# Minibinder edits against a Streptomyces DUF6197 family protein

The target is a DUF6197 family protein from Streptomyces.

Target sequence: MSETADILRYAARIISERGLHTGPHFAHADGSLDICAAIYLAAYGKQPAEFETDEDYSTTLIELSYEARQAIKALSASLPTEPPTVESAPGYEEPSHLEHVSRWASTGQFPDEQPPTAAEVTDHLVRTADALDSPPQSLAA

Starting binder: SEAEELFYILLRVGRRIERMPNKEEALKAYKLAIETLKERYEITLEEGDFESSKNFKILLDIDEKIYNELSSQ

Structure prediction before any mutation:
Amino acid sequence: MSETADILRYAARIISERGLHTGPHFAHADGSLDICAAIYLAAYGKQPAEFETDEDYSTTLIELSYEARQAIKALSASLPTEPPTVESAPGYEEPSHLEHVSRWASTGQFPDEQPPTAAEVTDHLVRTADALDSPPQSLAA
Amino acid sequence: SEAEELFYILLRVGRRIERMPNKEEALKAYKLAIETLKERYEITLEEGDFESSKNFKILLDIDEKIYNELSSQ
């Protein structure tokens, strides 16, 4: 069961149980997780120790992981803002869906907006999952 | 395409590796890339997506060369 919708719902459950981490890295010693780390855990049943200590390795791991990447892209697509771009090579900029969703979950979508609460984040994850189960235009494939 | 997406992700991984403090950390990151590419190669081959599987094999061969070169230092 590698369905993106199921992963997003499980990530919402993880966040509701563990708390949402909005500070540095992908996990905190208090048990809370960054949204992308929660999605990774939902997809693979694993929480590498590097989520607390090594941002570059953890970003690499999540970006390379197919099921987590698909779920992050689906969540990124559900936001009303555009994903930020990152430079992959000189002159080559690509959207970063990971940064899009992490930034939304930690600071909100607009400059004078309050950051979302953990409950608002989990509600959005479930709504995105529900939209995927109702034949979505871009994610049905 | 997914192979094109992974190519650009691997370029970013290479830039991150330049910042990494030691060879052991760099090898861990390349090993992740190799494992990912093997998985995507095998899955796309089984699915009959031969264009994607060919592209993943090319990327895999490149990363294995980099990994072997780095590990032999």

All structures and outcomes below are computed predictions, and none has been tested experimentally.

## Mutant 1

The binder receives p.Met20Arg, p.Thr36Leu and p.Arg40Val. Loop residue Met20 grazes target Asp56, while Thr36 and Arg40, in helix 2, rest on target Leu64 and Tyr66. With these edits in place, the binder is predicted to fall far short of the starting design. It cannot be placed reliably on the target, and no single edit can be blamed.

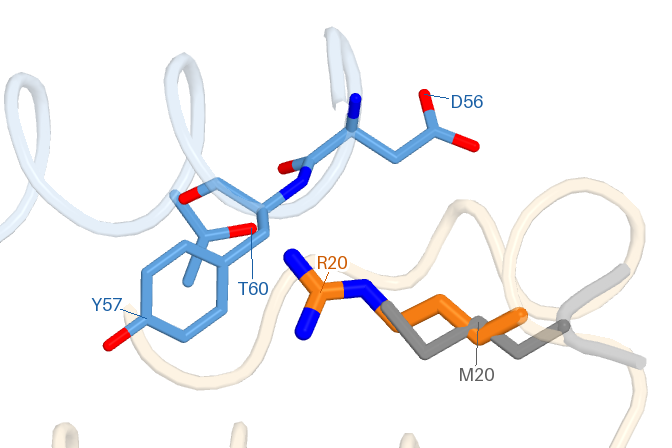
Edit p.Met20Arg, overlaid on the starting pose near target Asp56, Tyr57 and Thr60, with the old side chain gray, the new one orange and target residues blue. The close-ups each come from a single predicted structure, whose polar contacts are dashed; the description keeps to bonds found in a majority of the models.

## Mutant 2

Edit p.Ile9Ala shortens a helix 1 side chain lying against target Glu63 and Leu64. If it is introduced, the expected result is severely impaired binding. No dependable binding pose emerges, suggesting that this site needs isoleucine's close hydrophobic fit.

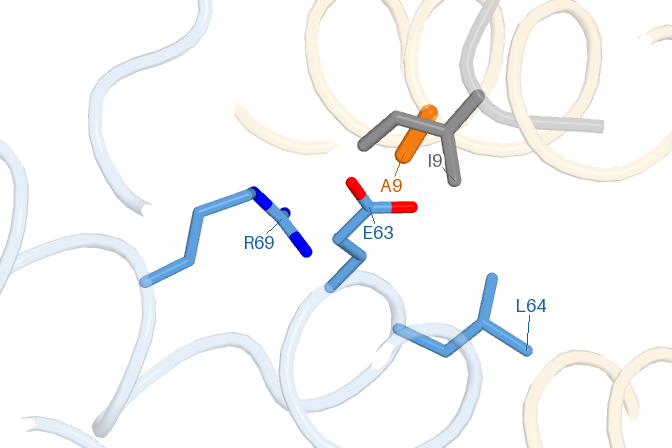
Edit p.Ile9Ala beside target Glu63, Leu64 and Arg69.

## Mutant 3

Edit p.Glu25Lys reverses a helix 2 charge close to target Asp54. This variant shows a gain in predicted affinity and becomes the best design so far. Lys25 only brushes Asp54, so relief of repulsion between two acids is the likely benefit. Binder Arg15 also settles against target Ser88.

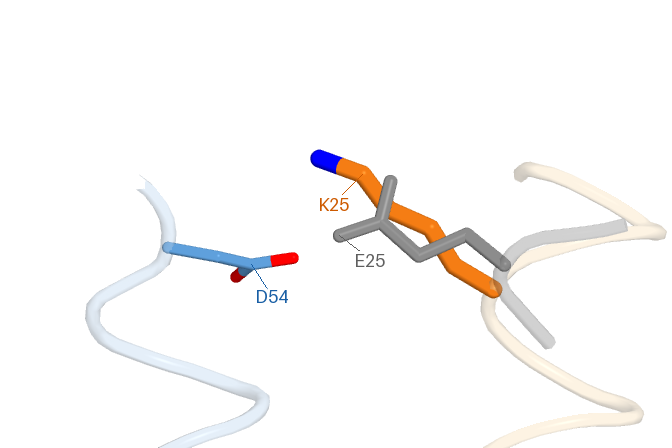
Edit p.Glu25Lys beside target Asp54.

## Mutant 4

This mutant combines p.Arg15Lys, p.Arg40Trp and p.Ser71Lys. Arg15, in helix 1, touches target Ser88 and forms a salt bridge and hydrogen bond with target Glu87. Arg40 rests on target Tyr66, and Ser71, in helix 3, has no lasting contact. The combination is a predicted gain for binding, and all three edits are kept.

Trp40 still meets Tyr66, while neither lysine engages the target. Binder Glu2 gains polar bonds to target Gln70 and Lys73, and the binder's Tyr8 backbone hydrogen-bonds to Ser88. These may outweigh the contacts lost, but no edit can be credited alone.

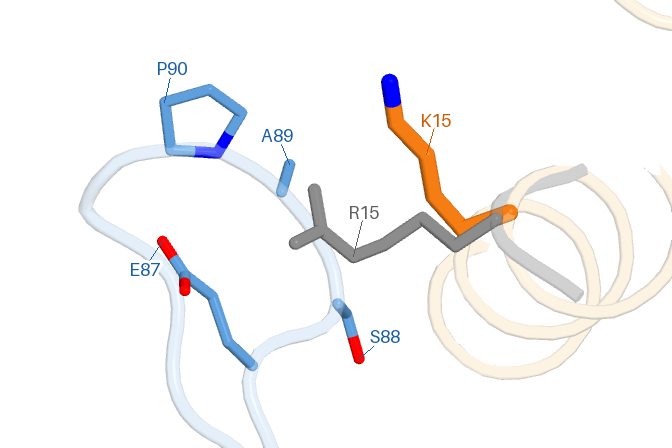
Edit p.Arg15Lys beside target Glu87, Ser88, Ala89 and Pro90.

## Mutant 5

The edits are p.Arg16Lys, p.Met20Ile and p.Leu32Ile. Arg16, in helix 1, lies along target Asp56 and Thr59, hydrogen-bonds to Thr60 and pairs with Glu63. Met20 touches target Asp56, and Leu32, in helix 2, covers target Tyr57, Thr60, Leu61 and Leu64. When these edits enter the best design so far, modelled binding is greatly weakened.

Lys16 keeps only the salt bridge, Ile32 loses Leu64, and Ile20 still touches Asp56. Losing arginine's reach and multiple hydrogen-bond donors may matter, although the edits are not separated.

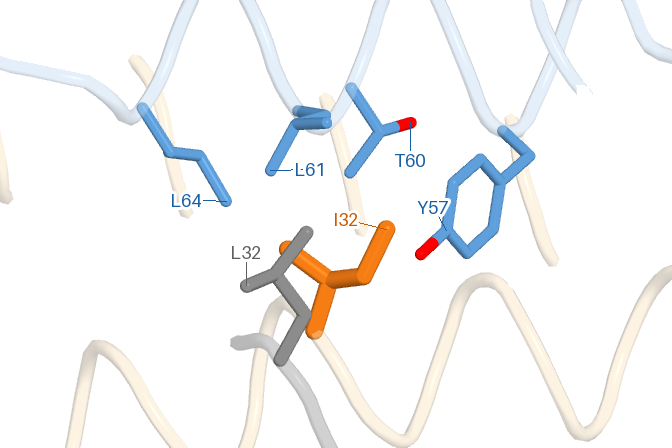
Edit p.Leu32Ile beside target Tyr57, Thr60, Leu61 and Leu64.

## Mutant 6

Edit p.Ile9Tyr puts an aromatic ring where isoleucine meets target Glu63. With it in place, the binder is predicted to bind far less well than the best design so far. Its position on the target becomes uncertain. Since alanine also fares badly, the site probably favors a particular size and shape.

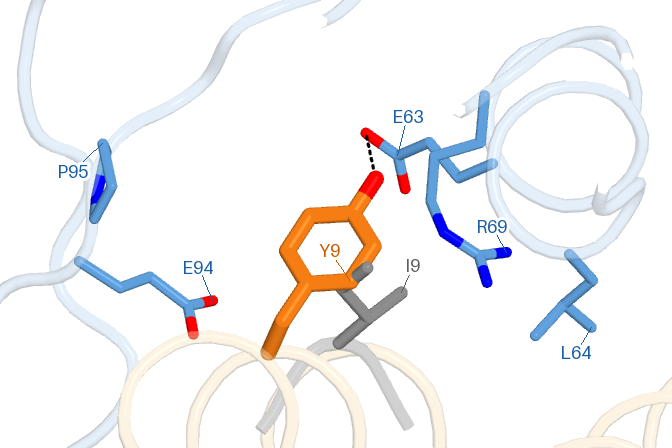
Edit p.Ile9Tyr beside target Glu63, Leu64, Arg69, Glu94 and Pro95.

## Mutant 7

Edit p.Leu6Met replaces a helix 1 residue that lightly touches target Leu64 and Arg69. If it is introduced, the prediction is essentially no change in binding, and it is not kept. Met6 sits more firmly on Leu64, but binder Glu2 loses its bonds to target Gln70 and Lys73, perhaps offsetting this.

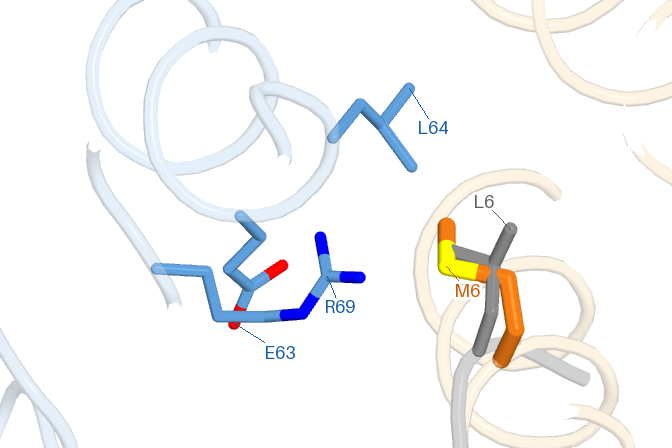
Edit p.Leu6Met beside target Glu63, Leu64 and Arg69.

## Mutant 8

Edit p.Arg19Tyr alters a helix 1 residue that pairs with target Asp56 in the starting design but now has no stable contact. This variant leaves computed affinity about the same and is set aside. Tyr19 also stays clear of the target, which probably explains the tolerance.

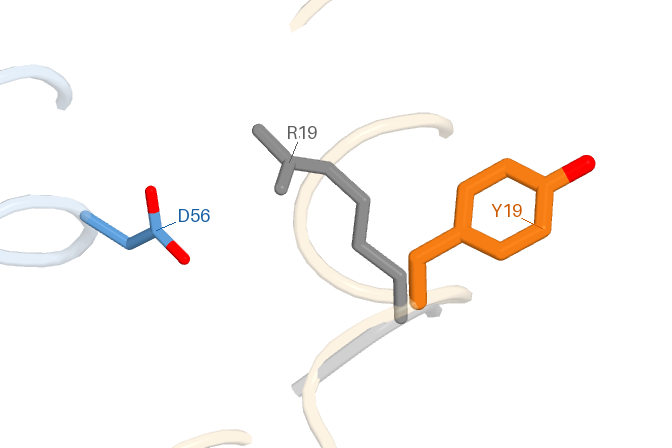
Edit p.Arg19Tyr near target Asp56.

## Mutant 9

Edit p.Leu37Ala trims a helix 2 residue with no persistent target contact. It is a predicted gain for binding and joins the best design so far. Ala37 makes no contact either, but binder Lys25 leaves target Asp54 for a salt bridge with Glu50, and binder Met20 reaches target Tyr57. A small shift in helix packing could be responsible.

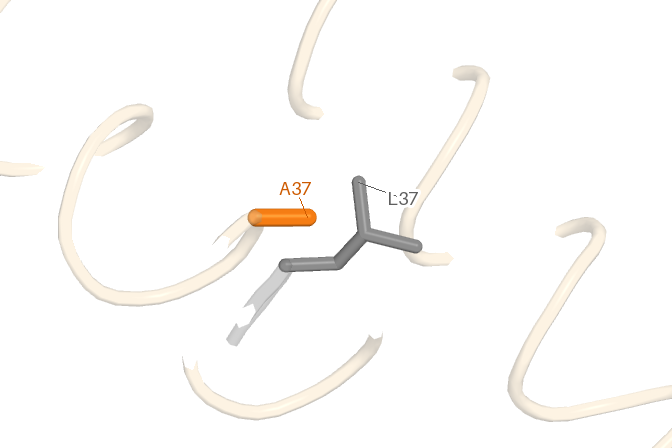
Edit p.Leu37Ala, with no target residue close enough to draw.

## Mutant 10

Edit p.Arg12His replaces a helix 1 arginine that pairs with target Glu63, lies against the strand residues Val86 and Ser88, and hydrogen-bonds to Ser88. When it is introduced, predicted binding is essentially unchanged, and arginine is retained. His12 keeps the packing but neither polar bond, so those bonds appear dispensable here. A new hydrogen bond from binder Lys15 to the target's Glu87 backbone may compensate.

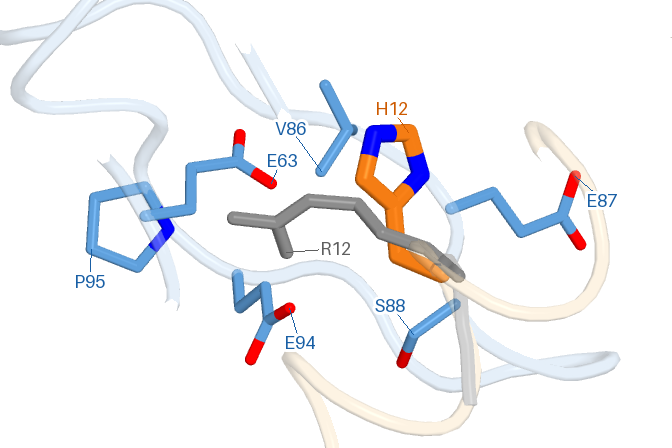
Edit p.Arg12His beside target Glu63, Val86, Glu87, Ser88, Glu94 and Pro95.

## Mutant 11

Edit p.Ile9Arg places a long, charged side chain where isoleucine rests on target Glu63. With it in place, the binder is expected to trail the best design so far by a wide margin. Arg9 pairs with target Glu94 but approaches the positive Arg69, and binder Tyr8 loses target Ser88. Repulsion may compound the poor fit suggested by alanine and tyrosine.

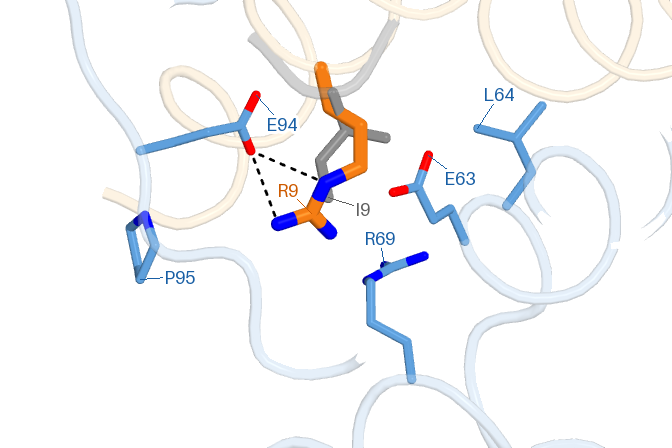
Edit p.Ile9Arg beside target Glu63, Leu64, Arg69, Glu94 and Pro95.

## Mutant 12

Edit p.Arg16Asn shortens and neutralizes the side chain spanning target Asp56, Thr59, Thr60 and Glu63. If it is introduced, the forecast is a large impairment of binding. Asn16 holds none of these contacts, and binder Tyr8 and Arg12 lose their hydrogen bonds to target Ser88. In line with the lysine-containing mutant, this acidic, polar patch seems to need arginine's length and guanidinium group.

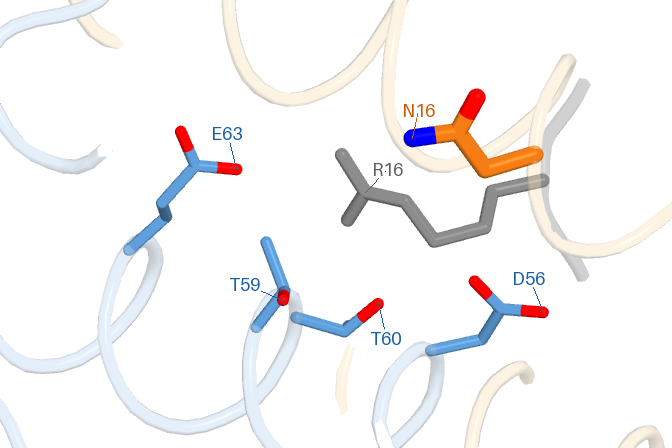
Edit p.Arg16Asn beside target Asp56, Thr59, Thr60 and Glu63.

## Mutant 13

Edit p.Arg12Tyr replaces the arginine that links target Glu63 with Val86 and Ser88. This variant shows a large loss in predicted affinity. Tyr12 touches all three and target Glu94, but forms neither of arginine's polar bonds, and the binder's Tyr8 backbone releases Ser88. Because histidine is tolerated without arginine's bonds, the larger rigid ring is the likelier problem.

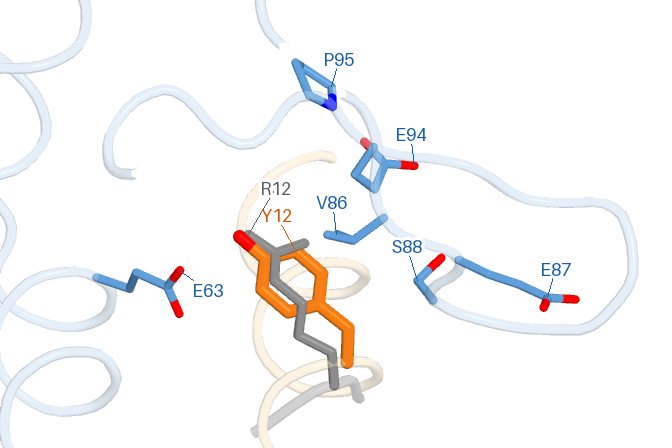
Edit p.Arg12Tyr beside target Glu63, Val86, Glu87, Ser88, Glu94 and Pro95.

## Mutant 14

This mutant carries p.Glu2Val and p.Glu4Met in helix 1 and p.Ala33Ile in helix 2. Glu2 pairs with target Arg69 and Lys73 and hydrogen-bonds to Gln70, Glu4 has no regular contact, and Ala33 skims target Leu64. The set is a large predicted loss for binding.

Val2 merely touches target Tyr66, Met4 remains free, Ile33 grazes target Thr60 and Leu64, and binder Tyr8 loses target Ser88. Removing an acid from a basic patch is a plausible cause, though it is not isolated.

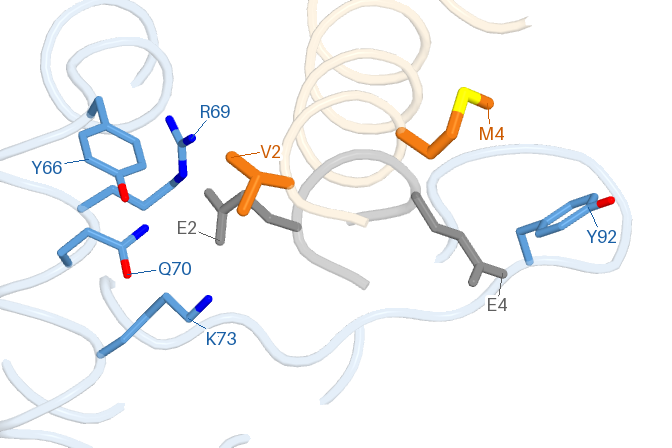
Edits p.Glu2Val and p.Glu4Met near target Tyr66, Arg69, Gln70, Lys73 and Tyr92.

## Mutant 15

Edit p.Leu10Asn makes a helix 1 residue polar where it rests on target Leu64. When it is introduced, modelled binding is sharply weakened. Asn10 hardly reaches Leu64, and the hydrogen bond between binder Tyr8 and target Ser88 disappears. An amide probably suits this hydrophobic spot poorly and may also loosen the binder's core.

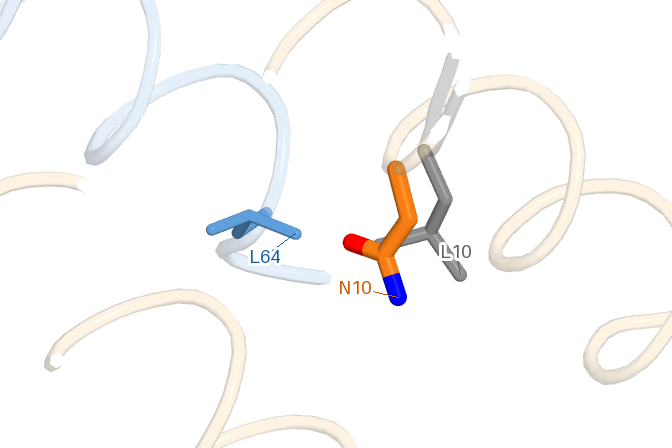
Edit p.Leu10Asn beside target Leu64.

## Mutant 16

The edits are p.Glu2Trp, p.Leu6Phe and p.Lys25Arg. Glu2 bonds to target Arg69, Gln70 and Lys73, Leu6 brushes target Leu64 and Arg69, and Lys25 pairs with target Glu50 while lying on Tyr57. With these edits in place, the binder is predicted to perform far worse than the best design so far.

Trp2 and Phe6 both pack against target Tyr66 and Arg69, and Trp2 hydrogen-bonds to Tyr66, but Glu2's salt bridges are gone. Arg25 pairs with target Asp54 instead of Glu50. Aromatic packing may not make up for the lost charge pairs, although the individual effects are unresolved.

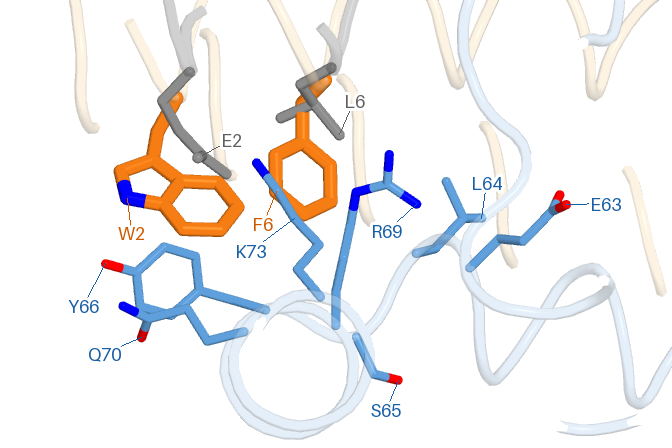
Edits p.Glu2Trp and p.Leu6Phe near target Glu63, Leu64, Ser65, Tyr66, Arg69, Gln70 and Lys73.

## Final design and target preferences

The best design overall is mutant 9, carrying p.Arg15Lys, p.Glu25Lys, p.Leu37Ala, p.Arg40Trp and p.Ser71Lys. It is predicted to bind far better than the starting design, with a confidently modelled interface.

Final binder: SEAEELFYILLRVGKRIERMPNKEKALKAYKLAIETAKEWYEITLEEGDFESSKNFKILLDIDEKIYNELKSQ

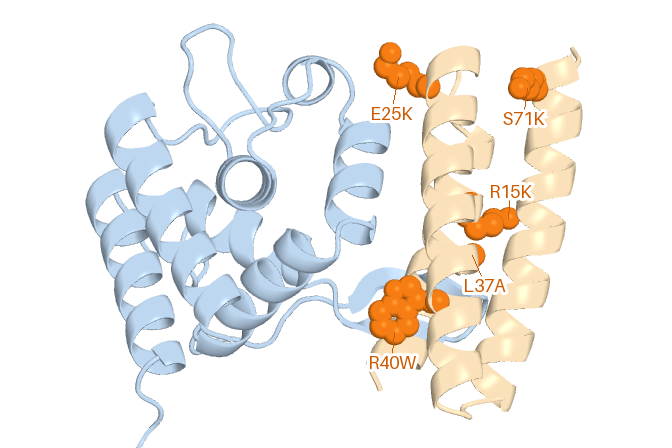
The final complex, with the target pale blue, the binder pale orange and side chains that differ from the start as orange spheres.

The predictions favor keeping binder helix 1 closely fitted to the target: isoleucine at 9 against target Glu63, leucine at 10 against Leu64, and arginine at 16 across Asp56, Thr59, Thr60 and Glu63. Binder position 12 accepts arginine or histidine against target Val86 and Ser88. Binder Tyr8, never edited, lies on target Ser88, Tyr92 and Glu94, and many poorer mutants lose its backbone hydrogen bond to Ser88.

Complementary charges are favored on either side. Binder Lys25 and Lys28 face target Glu50, and binder Glu2 and Glu5 face the basic patch of target Arg69 and Lys73, although the evidence for Glu2 comes only from combined edits. Binder Val13, Met20 and Leu32 supply hydrophobic cover for target Tyr57, Thr60, Leu61 and Leu64, and alanine at binder position 37 appears to help indirectly.

In the binder, the predictions argue against an acid at 25, a small, aromatic or positively charged residue at 9, a short amide at 10 or 16, and tyrosine at 12.